A histidine on a helix of the target, a DUF721 domain-containing protein, lay where CDR1, CDR2 and CDR3 of a 122-residue nanobody converged. All structures and binding outcomes described here were predicted from models of the interface, not measured.

Target sequence: MKHFSELISKFLQKQGLNKEAYASLILEKTRIILSDHFGDEVFQFCTVKKYQNKKVFISTTSSSWKQTLHSHSSSFLLLIQSEFPKEKIKEIIVH

Starting nanobody: QVQLVESGGGLVQAGGSLRLSCAASGRTSSINSMGWFRQAPGKERDIVAAINRKTGRTYYADSVKGRFTISRDNAKNTVYLQMNSLKPEDTAVYYCNAYFRPPGSGLVGESWGQGTQVTVSS

The predicted pose of the binder on its target:
Amino acid sequence: MKHFSELISKFLQKQGLNKEAYASLILEKTRIILSDHFGDEVFQFCTVKKYQNKKVFISTTSSSWKQTLHSHSSSFLLLIQSEFPKEKIKEIIVH
Amino acid sequence: QVQLVESGGGLVQAGGSLRLSCAASGRTSSINSMGWFRQAPGKERDIVAAINRKTGRTYYADSVKGRFTISRDNAKNTVYLQMNSLKPEDTAVYYCNAYFRPPGSGLVGESWGQGTQVTVSS
Repeated sequence: MKHFSELISKFLQKQGLNKEAYASLILEKTRIILSDHFGDEVFQFCTVKKYQNKKVFISTTSSSWKQTLHSHSSSFLLLIQSEFPKEKIKEIIVH
Repeated sequence: QVQLVESGGGLVQAGGSLRLSCAASGRTSSINSMGWFRQAPGKERDIVAAINRKTGRTYYADSVKGRFTISRDNAKNTVYLQMNSLKPEDTAVYYCNAYFRPPGSGLVGESWGQGTQVTVSS
């Protein structure tokens, strides 16, 4: 008979792996949406970095791309949210 | 550089259908994608559907899946939104949107139409 603590450890490990896989899925869908709507050239200047605390982080060294992502962020965020309606993604952070 | 004109809005009874059209003009070969957003009175603008021009990949809000279909006619530079099984909560101004690439730039531009009213009565 397995100890209750062992069952809880397996459950928490599985939930941690599920969280990482889900975050990776969100990031991959974000890249697809960027490609579909902004074109693949965005990836020469921008990197989809991480998903943390309901926020998608995109980095760029290009001031032009930083302004462009900021200017279109509201419509672009709605596209991402439509793919993950239950996740309640809050915003896109561009640094 | 891309202009969008919506048409096809109107008044319809619940359960009915409408088809919206959005015609693009100008530098239409630079369009990456087109889509539909809507804004109900007192609410923020929300996505309805979008379509990639090249691949035809589609995006839908969860609230419209199975009822609305976005499609395109690249020869006419037009996208359509077929709206079936309409509900009063679908009442809104519907806006066409396009992302496009301006000439000589690695950046992206965005255009919006003027909007077309859809009213669904019970």

Numbering runs sequentially along each chain and follows no antibody scheme. On the target, that histidine was His37, flanked by the acidic Asp36 and the aromatic Phe38. Each mutation was made in the nanobody, on the best design so far, and the mutant was compared with that design.

## Mutant 1: Asn52Leu

Asn52 in CDR2 lay against target Asp36 and hydrogen-bonded to its side chain and backbone. Asn52Leu was predicted to weaken affinity greatly. No reliable complex emerged, probably because leucine could not supply those hydrogen bonds.

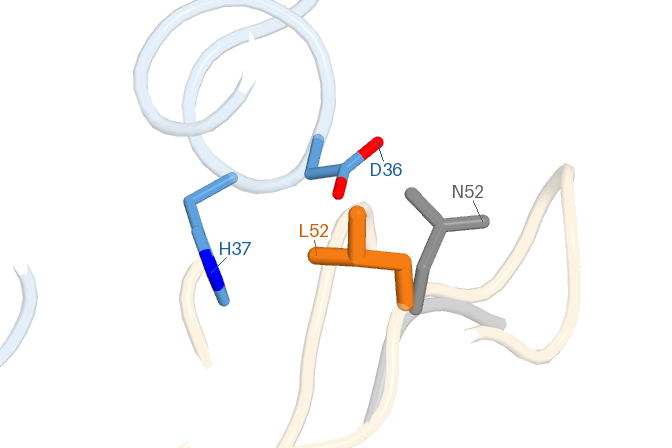
Asn52Leu overlaid on the earlier pose, with the old side chain in gray, the new one in orange, and target Asp36 and His37 in blue. The close-ups each come from a single predicted structure, whose polar contacts are dashed; some don't hold up in repeat predictions, and the text doesn't count them.

## Mutant 2: Arg101Lys

Arg101 in CDR3 formed a salt bridge with target Glu41. The modelled interaction of the Arg101Lys mutant was about as strong as that of the best design so far. Lysine preserved the bridge, suggesting that either positive side chain could serve. Arginine was retained.

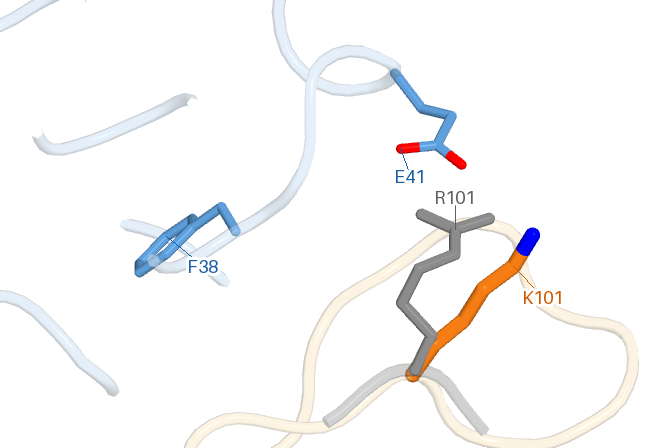
Arg101Lys with target Phe38 and Glu41.

## Mutant 3: Arg57Gly

Arg57 in CDR2 rested on target Ile32 and Asp36, forming a salt bridge with the latter. Introducing Arg57Gly sharply lowered predicted affinity. The mutant could not be placed with confidence. Glycine removed both the charge and the long side chain, and either loss may have mattered.

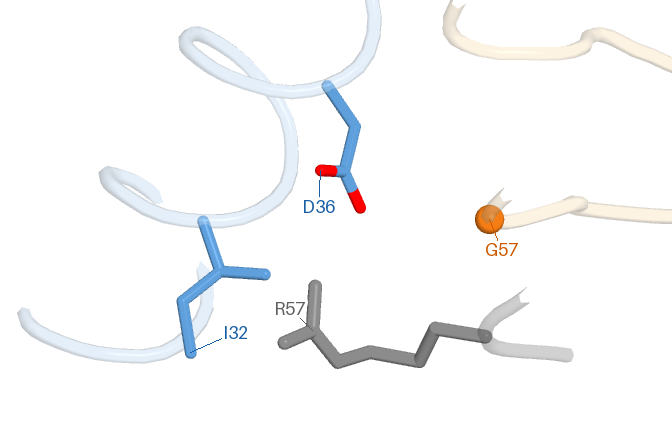
Arg57Gly with target Ile32 and Asp36.

## Mutant 4: Tyr99Asp

Tyr99 in CDR3 packed against target His37, Phe38 and His72 and hydrogen-bonded to Ser75. Tyr99Asp weakened computed affinity severely and left the binding geometry uncertain. A short carboxylate was presumably a poor substitute for a ring among these aromatic neighbours.

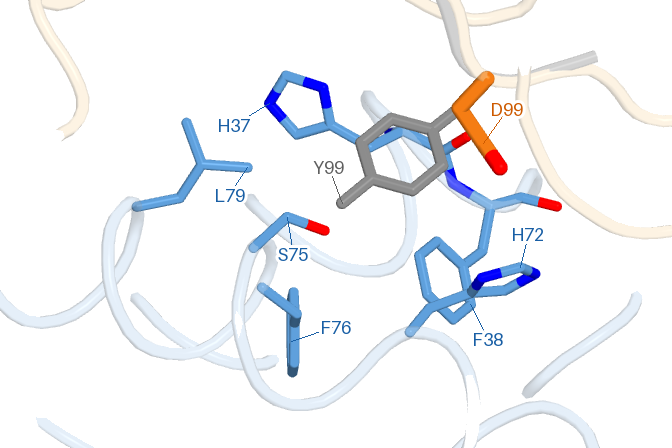
Tyr99Asp overlaid on the earlier pose, near target His37, Phe38, His72 and Ser75.

## Mutant 5: Asn52Lys

Asn52Lys put a positive charge in place of the amide bonded to target Asp36. The modelled interaction lost much of its strength, and no dependable pose was found. Despite its complementary charge, lysine was perhaps too long to reproduce the close hydrogen bonds of asparagine.

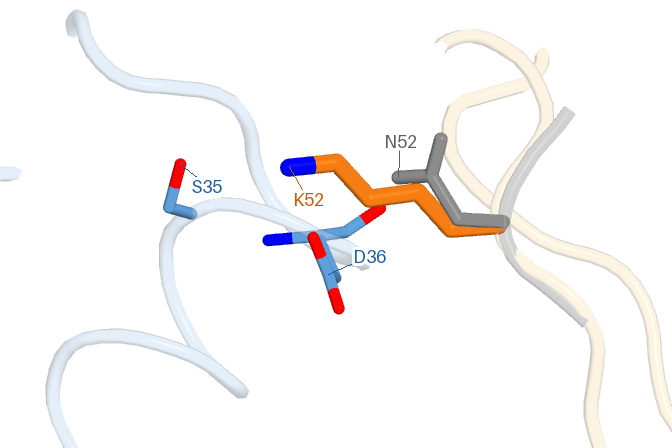
Asn52Lys overlaid on the earlier pose, near target Ser35 and Asp36.

## Mutant 6: Asn52Tyr

Asn52Tyr exchanged the same partner of target Asp36 for an aromatic residue. Introducing it lowered expected affinity greatly, with no trustworthy placement on the target. Tyrosine can donate a hydrogen bond, but its bulky ring probably held the hydroxyl too far out.

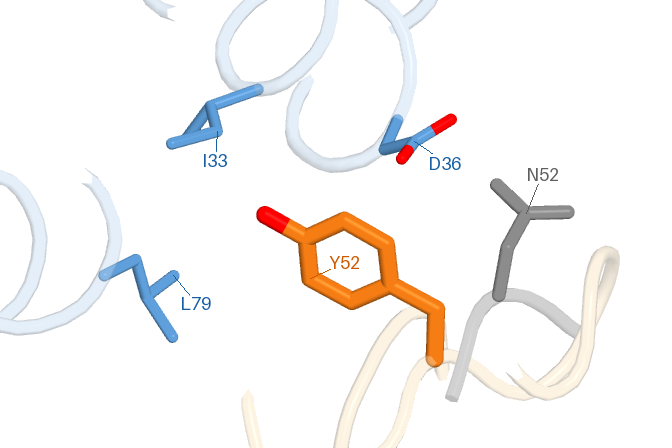
Asn52Tyr with target Ile33, Asp36 and Leu79.

## Mutant 7: Glu110Tyr

Glu110 in CDR3 lay against target His72 and hydrogen-bonded to both His72 and Ser75. Glu110Tyr was predicted to weaken binding greatly. Its contacts could not be assigned, but the carboxylate likely suited these polar partners better than a large ring did.

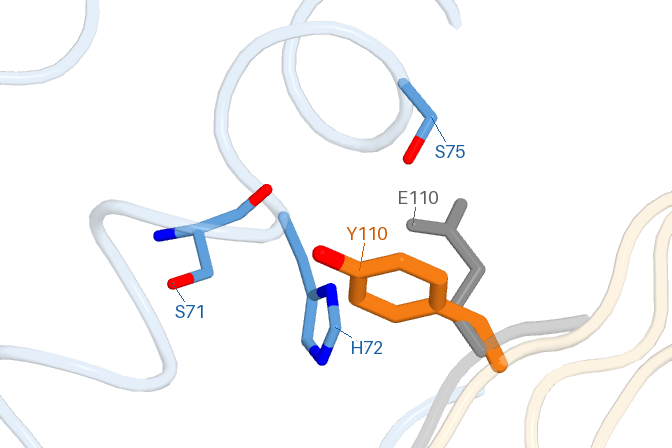
Glu110Tyr overlaid on the earlier pose, near target Ser71, His72 and Ser75.

## Mutant 8: Ala50Val

Ala50 in CDR2 only grazed target His37 and Leu79. The Ala50Val mutant made a weaker modelled interaction than the best design so far. Valine packed against His37, but nanobody Tyr59 lost its contact with that histidine and Asn32 lost its hydrogen bond to the histidine's backbone. The added bulk may have disturbed these neighbours, outweighing gains such as a backbone hydrogen bond from nanobody Tyr60 to target Ser82.

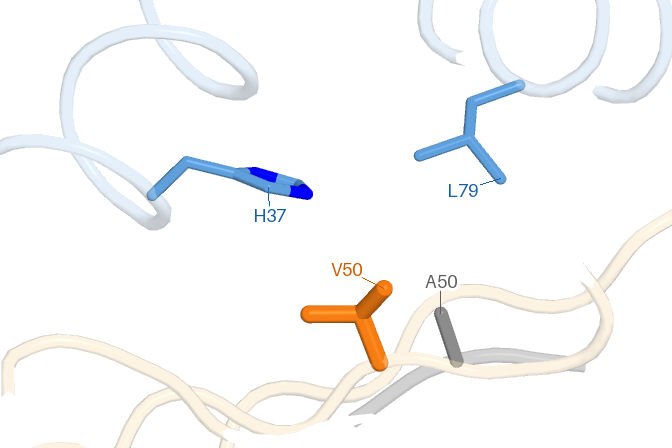
Ala50Val with target His37 and Leu79.

## Mutant 9: Leu107His

Leu107 in CDR3 sat against target Ser64 and Trp65. Introducing Leu107His lowered predicted affinity steeply. Histidine only brushed target Trp65 and Thr68, suggesting that the flat, more polar ring could not replace the hydrophobic packing of leucine.

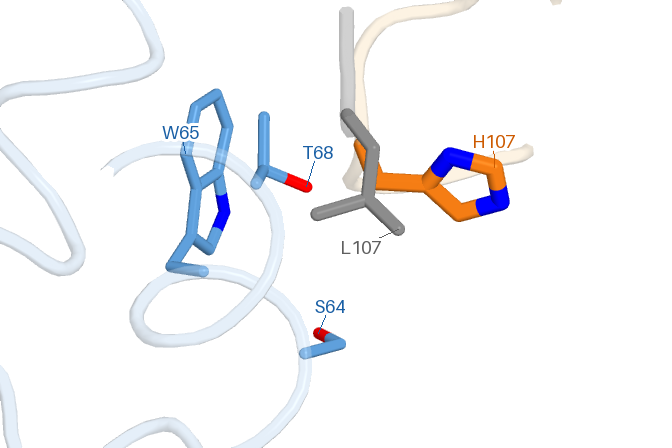
Leu107His with target Ser64, Trp65 and Thr68.

## Mutant 10: Glu110His

Glu110His replaced the carboxylate bonded to target His72 and Ser75 with an imidazole. It weakened computed affinity greatly and gave no reliable complex. As with tyrosine, a ring may have lacked the charge or geometry that suited His72.

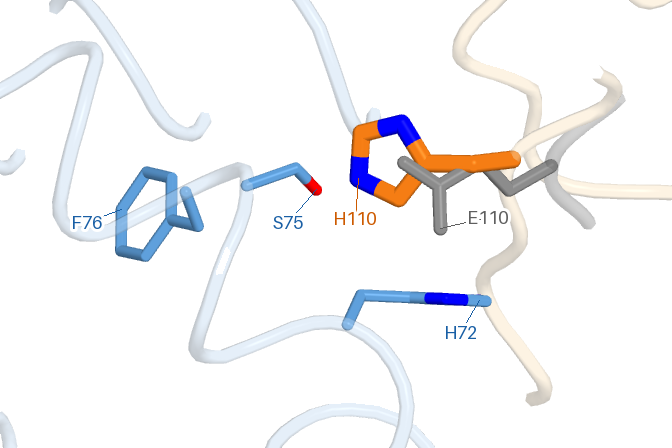
Glu110His overlaid on the earlier pose, near target His72, Ser75 and Phe76.

## Mutant 11: Val108Pro

Val108 in CDR3 contacted target Phe38 and Trp65, while its backbone hydrogen-bonded to target His72. With Val108Pro, the modelled interaction gained strength over the best design so far. Proline kept both aromatic contacts, although the backbone bond disappeared, as did the bonds from nanobody Tyr99 and Glu110 to target Ser75. The contacts alone did not explain the gain, but proline may have stiffened the loop in a suitable shape. The mutation was carried forward.

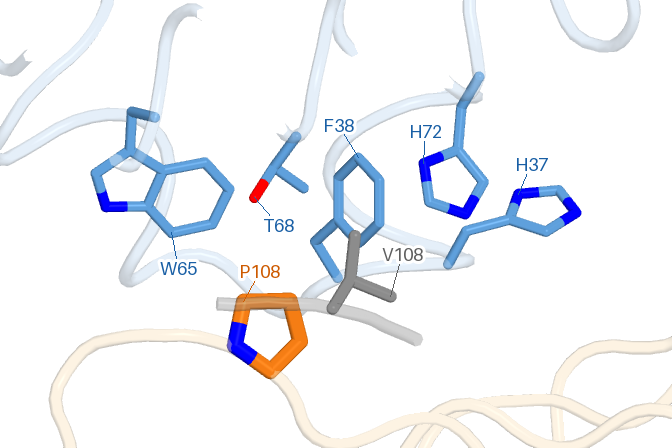
Val108Pro with target Phe38, Trp65, Thr68 and His72.

## Mutant 12: Asn52Glu

Asn52 still hydrogen-bonded to the side chain and backbone of target Asp36. Introducing Asn52Glu lowered expected affinity sharply, and the pose was uncertain. Charge repulsion may have contributed, but the results with leucine, lysine and tyrosine pointed more generally to a need for a small, polar amide.

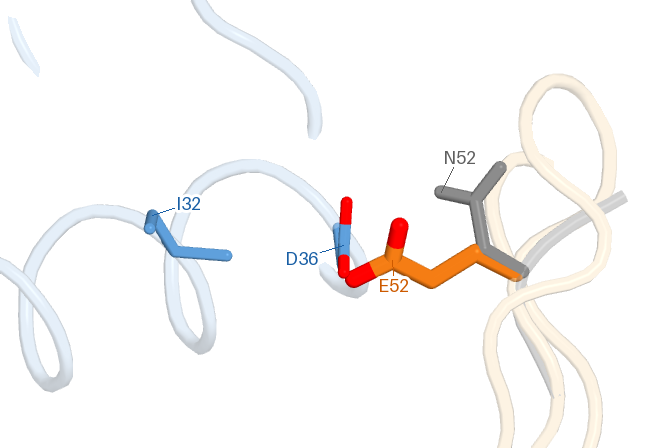
Asn52Glu overlaid on the earlier pose, near target Ile32 and Asp36.

## Mutant 13: Tyr59Asp

Tyr59 in CDR2 lay across target Ile33, Asp36, His37 and Leu79 and hydrogen-bonded to Asp36. Tyr59Asp improved predicted affinity and was carried forward. Aspartate kept the Leu79 contact and formed a salt bridge with target Lys29, while nanobody framework residues Asp62 and Lys65 gained contacts with target Ser82. These gains apparently outweighed the lost ring packing, the like charge near Asp36 and the loss of the bond from nanobody Asn52 to the Asp36 backbone.

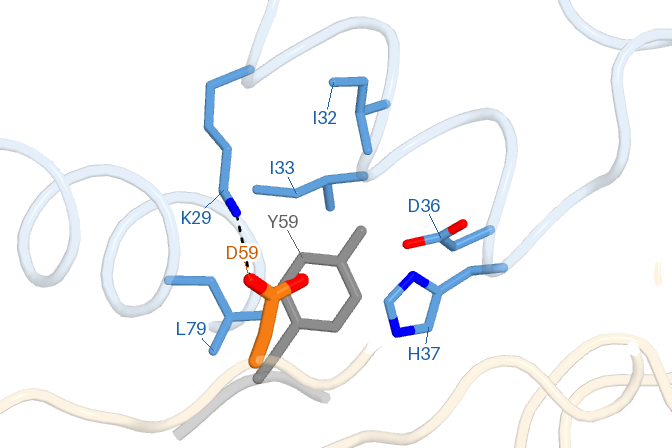
Tyr59Asp with target Lys29, Ile33, Asp36, His37 and Leu79.

## Mutant 14: Ser33Lys

Ser33 in CDR1 rested against target His37. The Ser33Lys mutant made a far weaker modelled interaction than the best design so far. Lysine touched His37 and formed a salt bridge with target Asp36, but neighbouring nanobody Asn32 lost its packing and hydrogen bond with His37. The long side chain probably cost more by unsettling its neighbour than it gained from the charge pair.

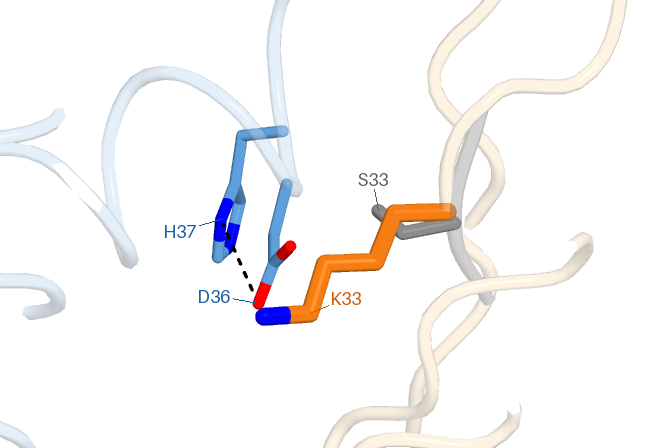
Ser33Lys with target Asp36 and His37.

## Mutant 15: Gly106Pro

Gly106 in CDR3 made only marginal contact with target Trp65. Introducing Gly106Pro raised predicted affinity, and the mutation was kept. The new proline packed against target Phe45, and nanobody Pro108 gained a contact with target Thr68. Added nonpolar surface and a less flexible loop were both plausible causes.

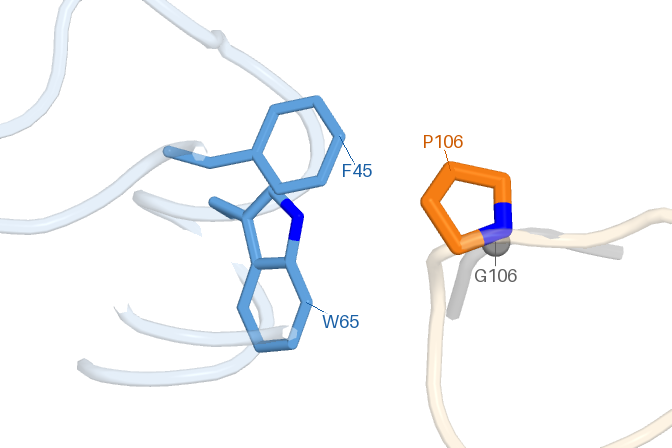
Gly106Pro with target Phe45 and Trp65.

## Mutant 16: Tyr99Lys

Tyr99 remained among target His37, Phe38 and His72, now hydrogen-bonding to His72. Tyr99Lys weakened computed affinity severely, leaving no dependable pose. Both a negative and a positive replacement had fared poorly, suggesting that the aromatic side chain itself mattered.

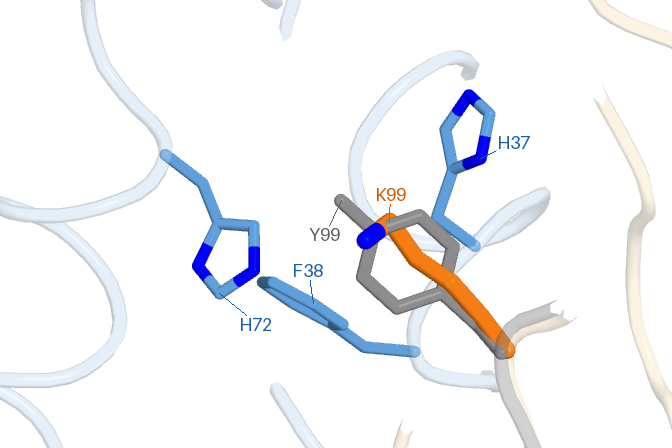
Tyr99Lys overlaid on the earlier pose, near target His37, Phe38 and His72.

## Mutant 17: Pro108Gln

Pro108 nestled against target Phe38, Trp65 and Thr68. With Pro108Gln, the modelled interaction lost much of its strength, and the nanobody could not be positioned reliably. Valine and proline had both been accommodated, so this aromatic patch likely preferred a compact nonpolar residue to a longer, polar one.

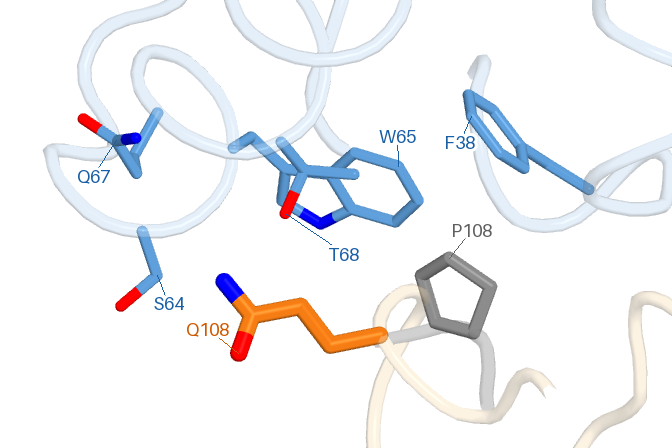
Pro108Gln overlaid on the earlier pose, near target Phe38, Trp65 and Thr68.

## Mutant 18: Asn32Pro

Asn32 in CDR1 touched target His37 and hydrogen-bonded to its backbone. Introducing Asn32Pro lowered predicted affinity greatly. Proline contacted target Phe38 instead, nanobody Ser33 traded its hydrogen bond with His37 for one to the target Asp36 backbone, and nanobody Pro108 lost contact with target Thr68. A loosened hold on His37 was the likely cause.

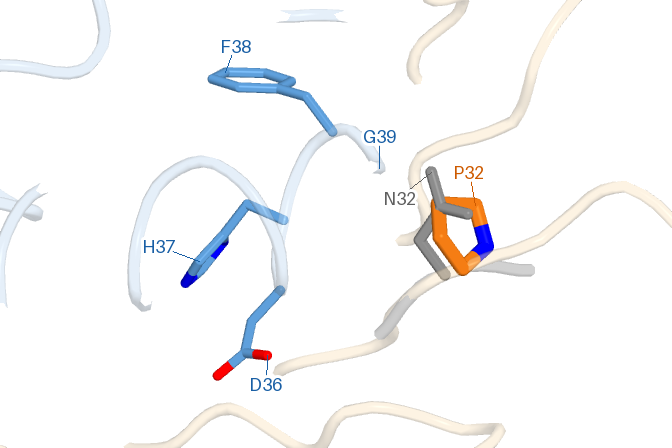
Asn32Pro with target Asp36, His37, Phe38 and Gly39.

## The resulting design and the target's preferences

The best design overall combined Tyr59Asp, Gly106Pro and Val108Pro. It had a confidently modelled interface and was predicted to bind far better than the starting nanobody.

Final sequence: QVQLVESGGGLVQAGGSLRLSCAASGRTSSINSMGWFRQAPGKERDIVAAINRKTGRTDYADSVKGRFTISRDNAKNTVYLQMNSLKPEDTAVYYCNAYFRPPGSPLPGESWGQGTQVTVSS

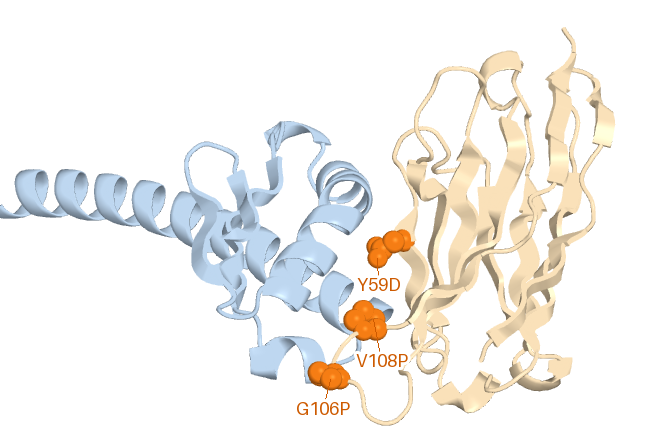
The whole final complex, with the target in pale blue, the nanobody in pale orange and the side chains that differ from the start as orange spheres.

Around target Asp36 and His37, the predictions favored small polar residues at binder positions 32, 33 and 52 (asparagine, serine and asparagine), alanine at 50, and Arg57 as a salt-bridge partner for Asp36. They favored the ring of binder Tyr99 among target His37, Phe38 and His72, with binder Glu110 hydrogen-bonding to His72. Target Lys29 was well served by aspartate at binder position 59, and target Glu41 by either arginine or lysine at 101. The aromatic surface of target Phe38, Phe45 and Trp65 was best matched by a nonpolar CDR3 segment of Pro106, Leu107 and Pro108.

The predictions disfavored every tested replacement of binder Asn52, along with added bulk at 33 or 50, glycine at 57, charge at 99, rings at 110 and polar side chains at 107 or 108. Proline was favored where it kept or added packing in CDR3, but not at position 32, where it removed a hydrogen bond to target His37.